# Minibinder design against N-(5'-phosphoribosyl)anthranilate isomerase

The target was bacterial N-(5'-phosphoribosyl)anthranilate isomerase.

Target sequence: MTRIKICGITRVEDAFSAIRWGADSIGFLVGQRHASPDFLTAEAAGSIIAKLPPLVNTVLVTHLLTADEVLDTLEMTGADTVQLHGEITPAEIIRLREWRPRLKIIKSFHVVDEACVEYGLPYVAFVDAFVLDSLNAETNQIGGTGLVHDWEISSRIKARYPIPIILAGGLTPENVADGIAAVRPYGVDVNTGLKNASGFKDHAKIHSFVEAVRGVHAMV

Starting binder sequence: MKSLNDPEYREELTDIMEEIIEYVYAYFLKHYKGFDLLDPNDLKKFKEYVMFAFEAAVGELYDEDMEKYADKLFDKSVKKFIKKVNKEKKQ

The two are predicted to dock like this:
């Protein structure tokens, strides 16, 4: 069963829509205020998380570089899991493990070329999963030949490492089945492909996305 | 401040190396059937993972002098680790 993470949640009603349609995981971007309208303060993310029912996984997505900052933010938000973006070191990840031995830790990478296949080596012993963002902003090719090429690299990463691999980057209800077929990931992670014109989640797109993922399992 | 001439920094590097060795060892036991640190091929592969993680942990301070130091530190640390693991098996 391919797991479903819906990321970039900024409103409680979007979180409940994701849960209603059967998402396994909800992601919250906490950090830079000037980078994206999807970014929340730790207090705002915590307010949403406090309202959620049980049996749904909550993920803090952050570019923080130290274990202390990550731990403080996890405490403020109440998230179950952390997804680490950027240049946090294995030494800092070890400190996370020592302070929170049961914490699930995800490390994300951008997939841009063949060299990416080895990017996990410094981290694989210290984390529980990788998220692969296969969208390359420089190619500006989403849903076309660029995504197929990036998925070929992601498929190699999936084969390279024995830990769960989560496919992300440019996923939509229309392309996610192709991405799953190409990569055979543990899960999929989606953000911008489910947005409405206002920048919030389109609840019909959430439904369609979940149906598209489940439809792959009905055929397999 | 952070220099190979500083005994406190050298102790920090030893702690980091030993921690990395323990986590990578657990990873190899979990994912590689028949893994044995006494097998030269397994040790070579194990060393590769440890040293990539150590380089990433040191970051911008990882120069040619640090590389030479880290290589010797690995040899010392892994010998100590192997003795620890063998002692625990006899209990």
């Amino acid at each position: 069963m391919t797991r479903i993470k819906i990321c970039g949640i900024t409103r409680v009603e979007d979180a409940f829509s994701a849960i209603r349609w059967g998402a396994d995981s909800i992601g919250f971007l906490v950090g830079q205020r000037h980078a994206s309208p999807d970014f929340l303060t730790a207090e705002a993310a915590g307010s949403i998380i406090a309202k959620l029912p049980p049996l749904v996984n909550t993920v803090l997505v952050t570019h923080l570089l130290t274990a202390d900052e990550v731990l403080d933010t996890l405490e403020m938000t109440g998230a179950d899991t952390v997804q680490l973006h950027g240049e946090i070191t294995p030494a800092e990840i070890i400190r996370l493990r020592e302070w929170r031995p049961r914490l699930k830790i995800i490390k994300s990478f951008h997939v841009v070329d063949e060299a990416c296949v080895e990017y996990g080596l410094p981290y694989v012993a210290f984390v529980d999963a990788f998220v692969l963002d296969s969208l390359n902003a420089e190619t500006n090719q989403i849903g076309g030949t660029g995504l197929v090429h990036d998925w070929e690299i992601s498929s190699r990463i999936k084969a390279r490492y024995p830990i769960p691999i989560i496919l992300a980057g440019g996923l939509t209800p229309e392309n996610v089945a192709d991405g799953i077929a190409a990569v055979r990931p543990y899960g999929v992670d989606v953000n911008t492909g489910l947005k409405n014109a206002s920048g919030f989640k389109d609840h019909a797109k959430i439904h369609s996305f979940v149906e598209a993922v489940r439809g792959v399992h009905a055929m397999v | 401040m952070k220099s190979l001439n500083d005994p406190e920094y050298r102790e920090e590097l030893t702690d980091i190396m030993e921690e990395i060795i323990e986590y990578v060892y657990a990873y190899f036991l979990k994912h590689y059937k028949g893994f044995d640190l006494l097998d030269p091929n397994d040790l070579k592969k194990f060393k590769e993972y440890v040293m990539f993680a150590f380089e990433a942990a040191v970051g911008e301070l990882y120069d040619e002098d640090m590389e030479k130091y880290a290589d010797k530190l690995f040899d010392k640390s892994v010998k100590k680790f192997i003795k620890k693991v063998n002692k625990e098996k006899k209990q």

All structures and binding outcomes here were computed predictions, not experimental measurements.

## Mutant 1

The binder was mutated E to Y at position 19, H to I at position 31 and F to I at position 52, and its predicted binding was far weaker than that of its parent, the starting design. In the parent, E19 and H31 on the first helix touched target I94 and P162 respectively, while F52 on the second lay against target L121 and P122. The mutant could not be placed reliably, leaving the loss unexplained.

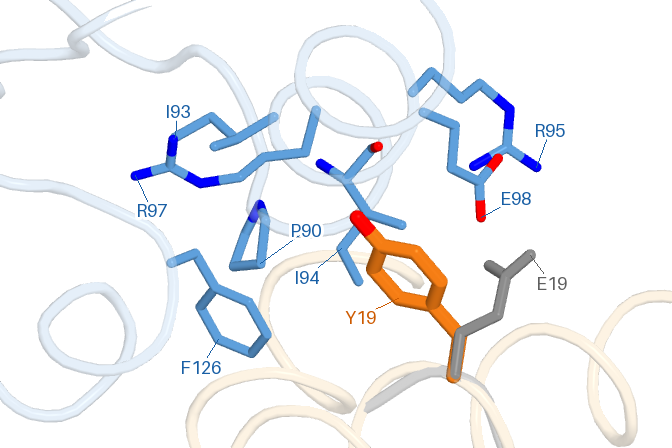
E to Y at position 19, overlaid on the parent's pose near target I94 and E98, with the old side chain gray, the new orange and target residues blue. Each close-up shows one of several predicted models, with close polar atoms joined by dashes; the discussion ignores those that don't recur across predictions.

## Mutant 2

L to N at position 38, F to Y at position 52 and A to S at position 57 were together predicted to reduce affinity sharply. Binder L38 had sat in a loop without lasting target contact, and A57 had grazed target T89, P90 and A91. No dependable pose emerged. Tyrosine's hydroxyl may have suited the nonpolar target L121 and P122 poorly.

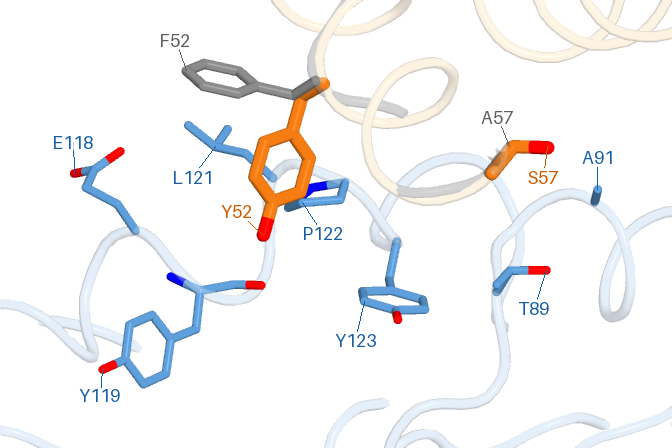
F to Y at position 52 and A to S at position 57, overlaid on the parent's pose near target A91, L121 and P122.

## Mutant 3

The binder with E to A at position 19, H to W at position 31 and Y to E at position 49 was a far weaker predicted hit than the parent. Binder Y49 had rested on target L121 and V124 and hydrogen-bonded to R160. The mutant's placement was uncertain, but a carboxylate beside those hydrophobic residues was plausibly costly, even with arginine nearby.

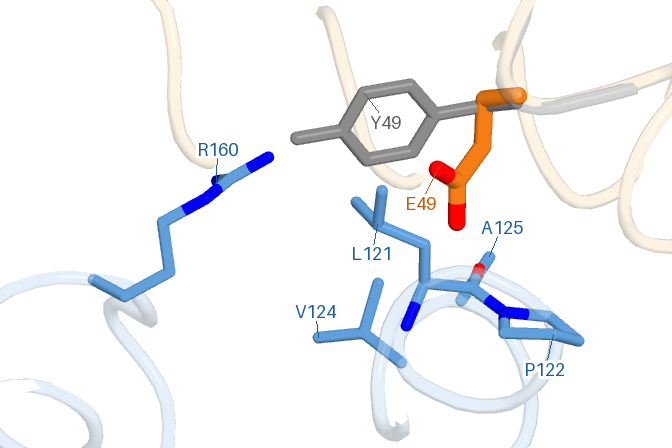
Y to E at position 49, overlaid on the parent's pose near target L121, V124 and R160.

## Mutant 4

Owing to H to Y at position 31 and Y to L at position 49, the modelled complex strengthened, and this mutant became the parent. Binder Y31 kept the contact with target P162 and also reached I163. Binder L49 still covered target L121 and V124 but gave up the hydrogen bond to R160, which therefore seemed dispensable. Binder A56 additionally met target P122. Better hydrophobic packing probably helped, although neither mutation was tested alone.

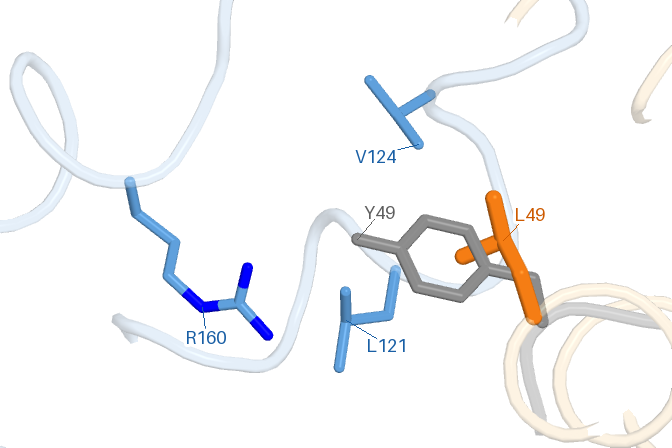
Y to L at position 49, beside target L121, V124 and R160.

## Mutant 5

Carrying I to W at position 20 and Y to S at position 23, the binder was predicted to bind far worse than the parent. Binder I20 and Y23 had both contacted target F126, with Y23 also spanning I94 and R97. No reliable pose was found. Serine was probably too short to replace the ring, and tryptophan may have crowded the site.

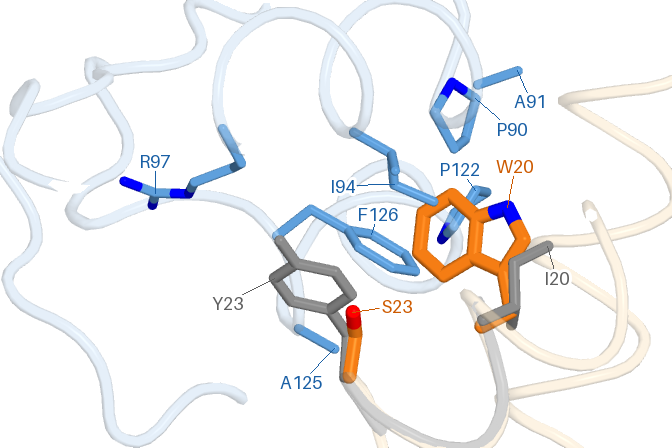
Y to S at position 23 and I to W at position 20, overlaid on the parent's pose near target I94, R97 and F126.

## Mutant 6

This mutant had Y to L at position 23 and L to A at position 49, and its computed binding was far weaker than the parent's. It had no trustworthy pose. Both new side chains were nonpolar but smaller, suggesting lost coverage of target I94 and F126 at one site and L121 and V124 at the other.

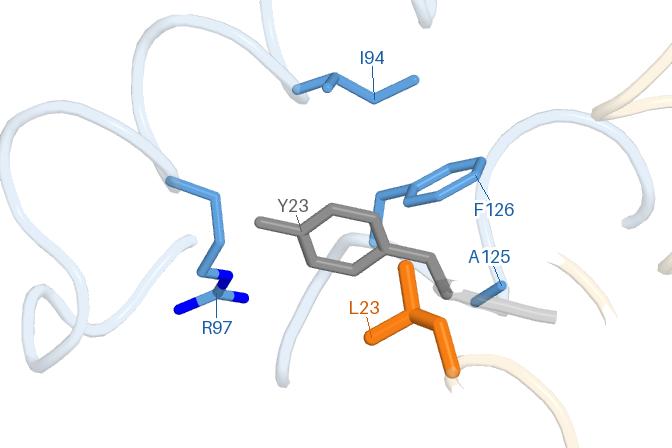
Y to L at position 23, near target I94, R97 and F126.

## Mutant 7

I to V at position 20, Y to S at position 23 and Y to S at position 31 were jointly predicted to be strongly affinity-reducing. The binding mode was unresolved. All three shortened the side chain, probably removing packing around target F126, P162 and I163.

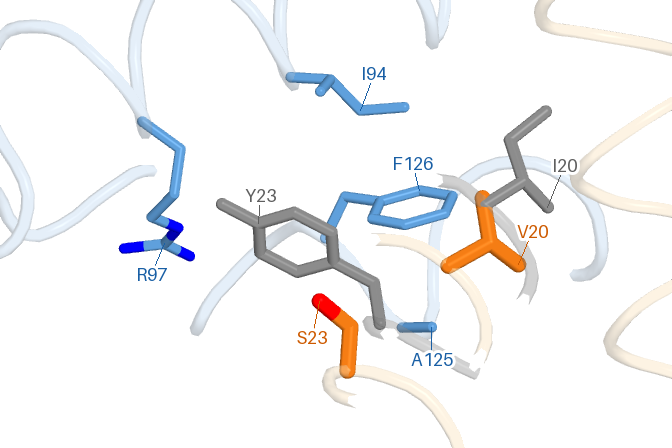
Y to S at position 23 and I to V at position 20, near target I94 and F126.

## Mutant 8

With E to D at position 19 and Y to H at position 31, the binder was a predicted hit comparable to the parent, which was retained. Binder D19 still touched target I94 and kept a negative charge near E98. Binder H31 held target P162 but lost I163. This hinted that L49 had mattered more than Y31 in mutant 4, unless D19 masked a loss.

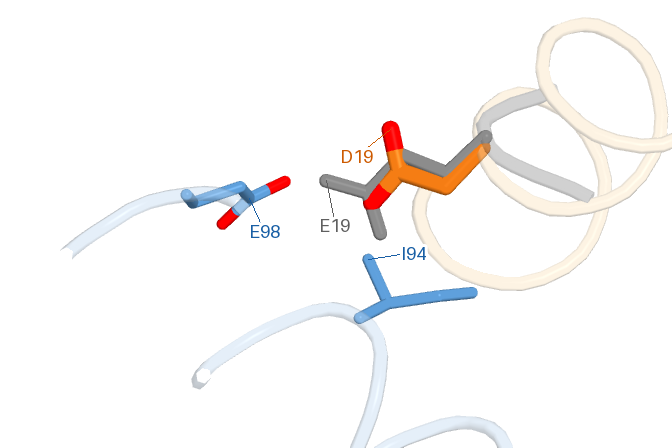
E to D at position 19, beside target I94 and E98.

## Mutant 9

Owing to V to A at position 24 and A to S at position 56, the modelled complex weakened greatly. Binder A24 only brushed target A125, where valine had packed. Binder S56 stayed against target P90 and P122, while binder L49 lost target L121. Thinner packing or a hydroxyl between two prolines could have been responsible.

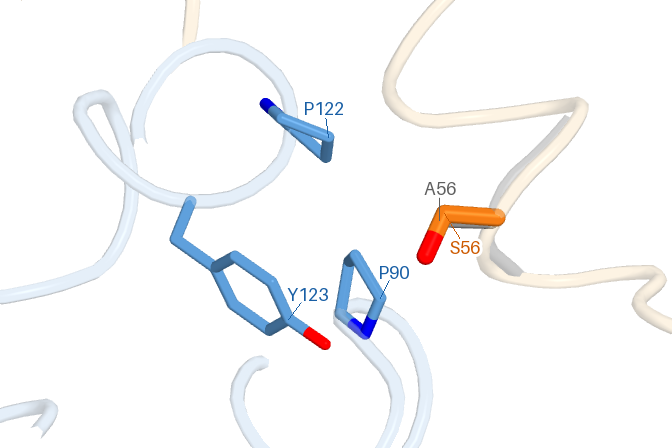
A to S at position 56, beside target P90 and P122.

## Mutant 10

Carrying L to Y at position 49 and A to W at position 53, the binder was expected to bind far worse than the parent. It could not be positioned with confidence. Since the starting design had accommodated Y49, the likelier cause was tryptophan's bulk where binder A53 had fitted against target P122 and F126.

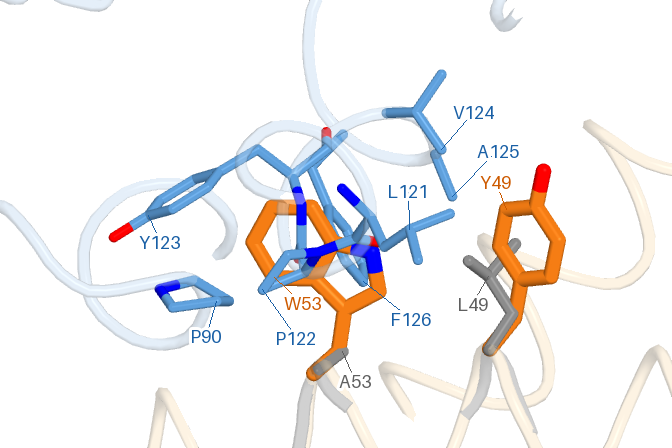
A to W at position 53 and L to Y at position 49, overlaid on the parent's pose near target L121, P122 and F126.

## Mutant 11

This mutant combined E to F at position 19, Y to V at position 23 and A to I at position 53, and its predicted binding was weaker than the parent's. Binder F19 spread across target I94, R97, E98 and F126, while V23 touched only target A125 and F126. Binder I53 kept alanine's partners, I20 gained target I94, and V24 lost target A125. The new ring may have partly compensated for the missing tyrosine.

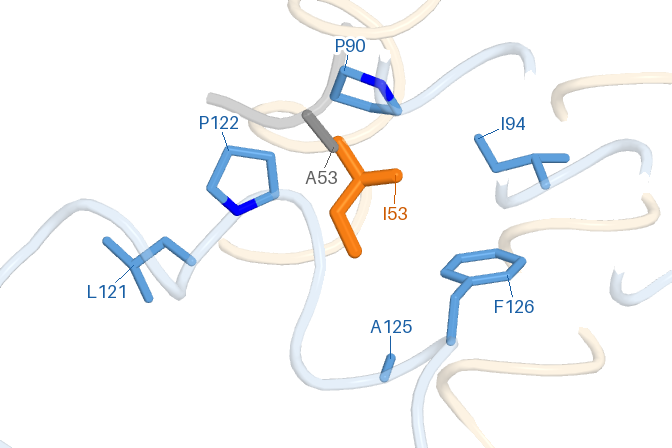
A to I at position 53, beside target P122 and F126.

## Mutant 12

Y to I at position 23, L to D at position 49 and A to R at position 56 were together computed to cut affinity severely. No credible pose resulted. Besides removing a ring, the mutations put charges where the binder had met nonpolar target P90, L121, P122 and V124, probably making burial expensive.

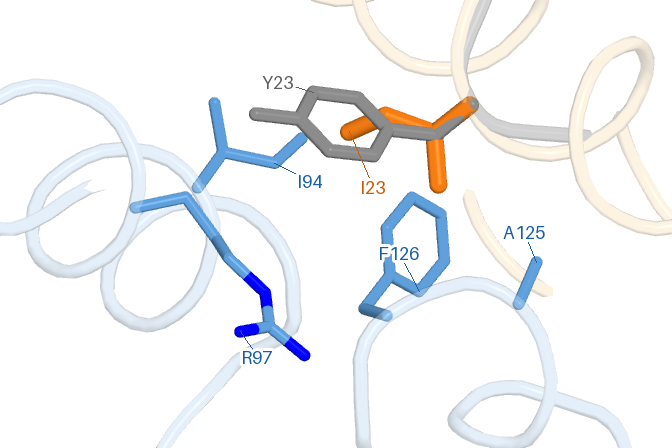
Y to I at position 23, overlaid on the parent's pose near target I94, R97 and F126.

## Mutant 13

The binder with I to Y at position 20, L to I at position 49 and F to V at position 52 was a weaker predicted hit than the parent. Binder Y20 kept target F126, added I94 and hydrogen-bonded to the A91 backbone. Binder I49 and V52 retained their partners. Elsewhere, binder Y32 gained target P162, E48 gained target L121, and A56 lost target P122. These mostly added contacts did not explain the decline.

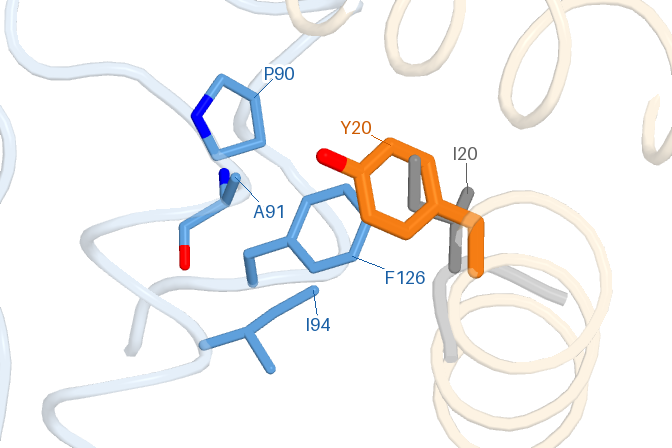
I to Y at position 20, beside target A91, I94 and F126.

## Mutant 14

Owing to Y to L at position 31, F to I at position 52 and A to M at position 57, the predicted complex became much weaker. Binder M57 reached target P90, A91, I94 and F126, and binder I52 kept phenylalanine's partners. However, binder L31, V24 and A53 lost target I163, A125 and P122 respectively. Methionine may have propped the helices away, or the smaller replacements for the rings may have packed less fully.

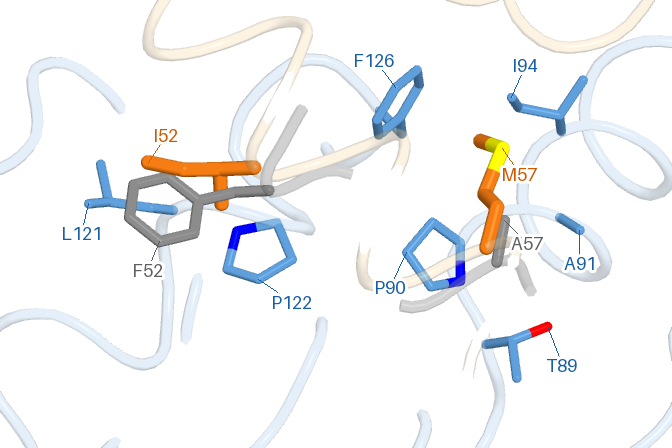
A to M at position 57 and F to I at position 52, near target P90, A91, L121 and P122.

## Mutant 15

Carrying Y to W at position 27, Y to V at position 31 and A to I at position 53, the binder was predicted to bind far worse than the parent. Binder Y27 had bridged target V124, A125 and P162, but in a shifted pose W27 kept only P162. Binder V31 made no lasting contact, I53 merely skimmed the target, and Y23 traded target I94 for A125. Added bulk may have displaced the helices.

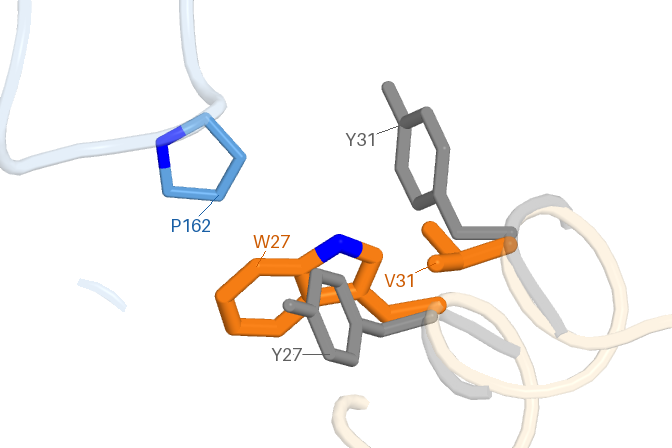
Y to W at position 27 and Y to V at position 31 near target P162, with the parent overlaid on the new pose.

## Mutant 16

This mutant had E to A at position 8, E to K at position 48 and A to S at position 57, and its predicted binding was stronger than the parent's, making it the new parent. Binder S57 packed against target A91 and hydrogen-bonded to its backbone. Binder I16 gained target A91 and A53 gained target P90, while A56 lost target P122.

Binder A8 had no stable contact, and K48 brought a positive charge near target R160, so serine was the most plausible contributor. It was never tested alone, however, and had not rescued mutant 2.

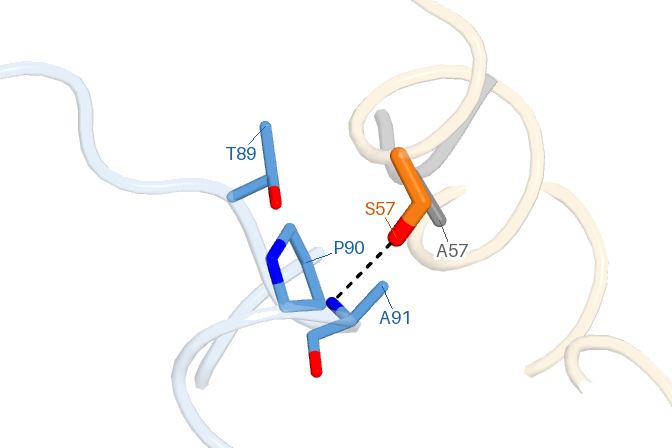
A to S at position 57, beside target T89, P90 and A91.

## Mutant 17

E to L at position 19, Y to G at position 32 and A to M at position 53 were together predicted to lower affinity greatly. Binder L19 touched target I94 and E98, and G32 lost a faint contact with target P162. Binder M53 kept target F126 but exchanged P90 for P122 and A125. Binder I16, Y23 and V24 lost target A91, I94 and A125 respectively, suggesting that methionine had wedged the first helix away.

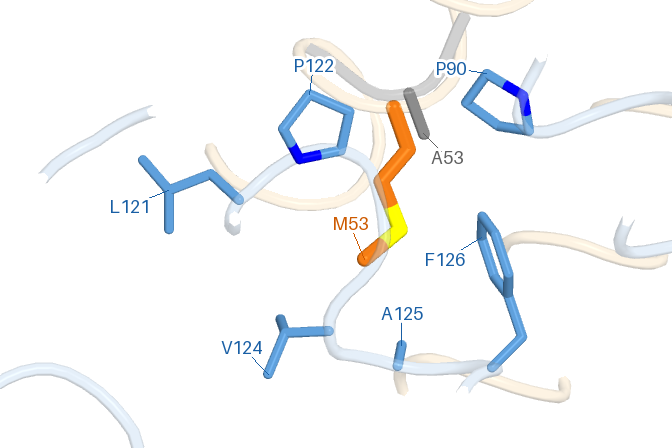
A to M at position 53, near target P122, A125 and F126.

## Final design and what the target favored

Mutant 16 was the best overall, with far stronger predicted binding than the start. It carried E to A at position 8, H to Y at position 31, E to K at position 48, Y to L at position 49 and A to S at position 57.

Final sequence: MKSLNDPAYREELTDIMEEIIEYVYAYFLKYYKGFDLLDPNDLKKFKKLVMFAFEASVGELYDEDMEKYADKLFDKSVKKFIKKVNKEKKQ

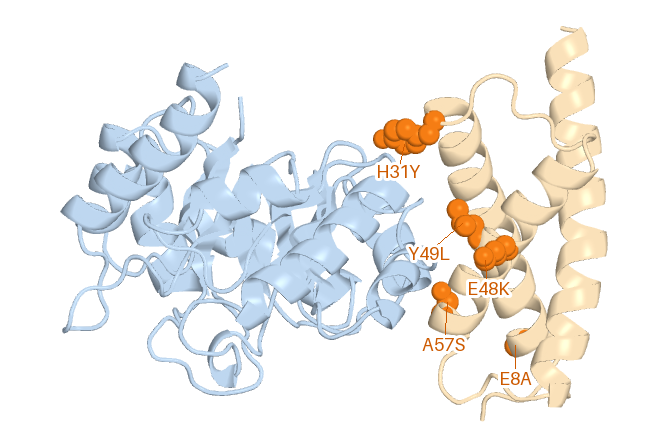
The final complex, with the target pale blue, the binder pale orange and side chains differing from the start as orange spheres.

Because mutations always came in groups, preferences at single positions remained inferences. On the binder's first helix, the predictions favored aromatic Y23 across target I94, R97 and F126, and Y27 across target V124, A125 and P162. Aliphatic binder I20 and V24 supported these rings, and tyrosine or histidine at position 31 covered target P162.

On the second helix, they favored hydrophobic L49 and F52 against target L121, P122 and V124, alanines at positions 53 and 56 near target P90, and a small hydrogen-bonding serine at position 57 by the target A91 backbone.

They disfavored combinations that shrank binder Y23, V24 or F52, enlarged A53, or put charge at position 49 or polarity at position 56. Extra contacts alone did not ensure stronger predicted binding.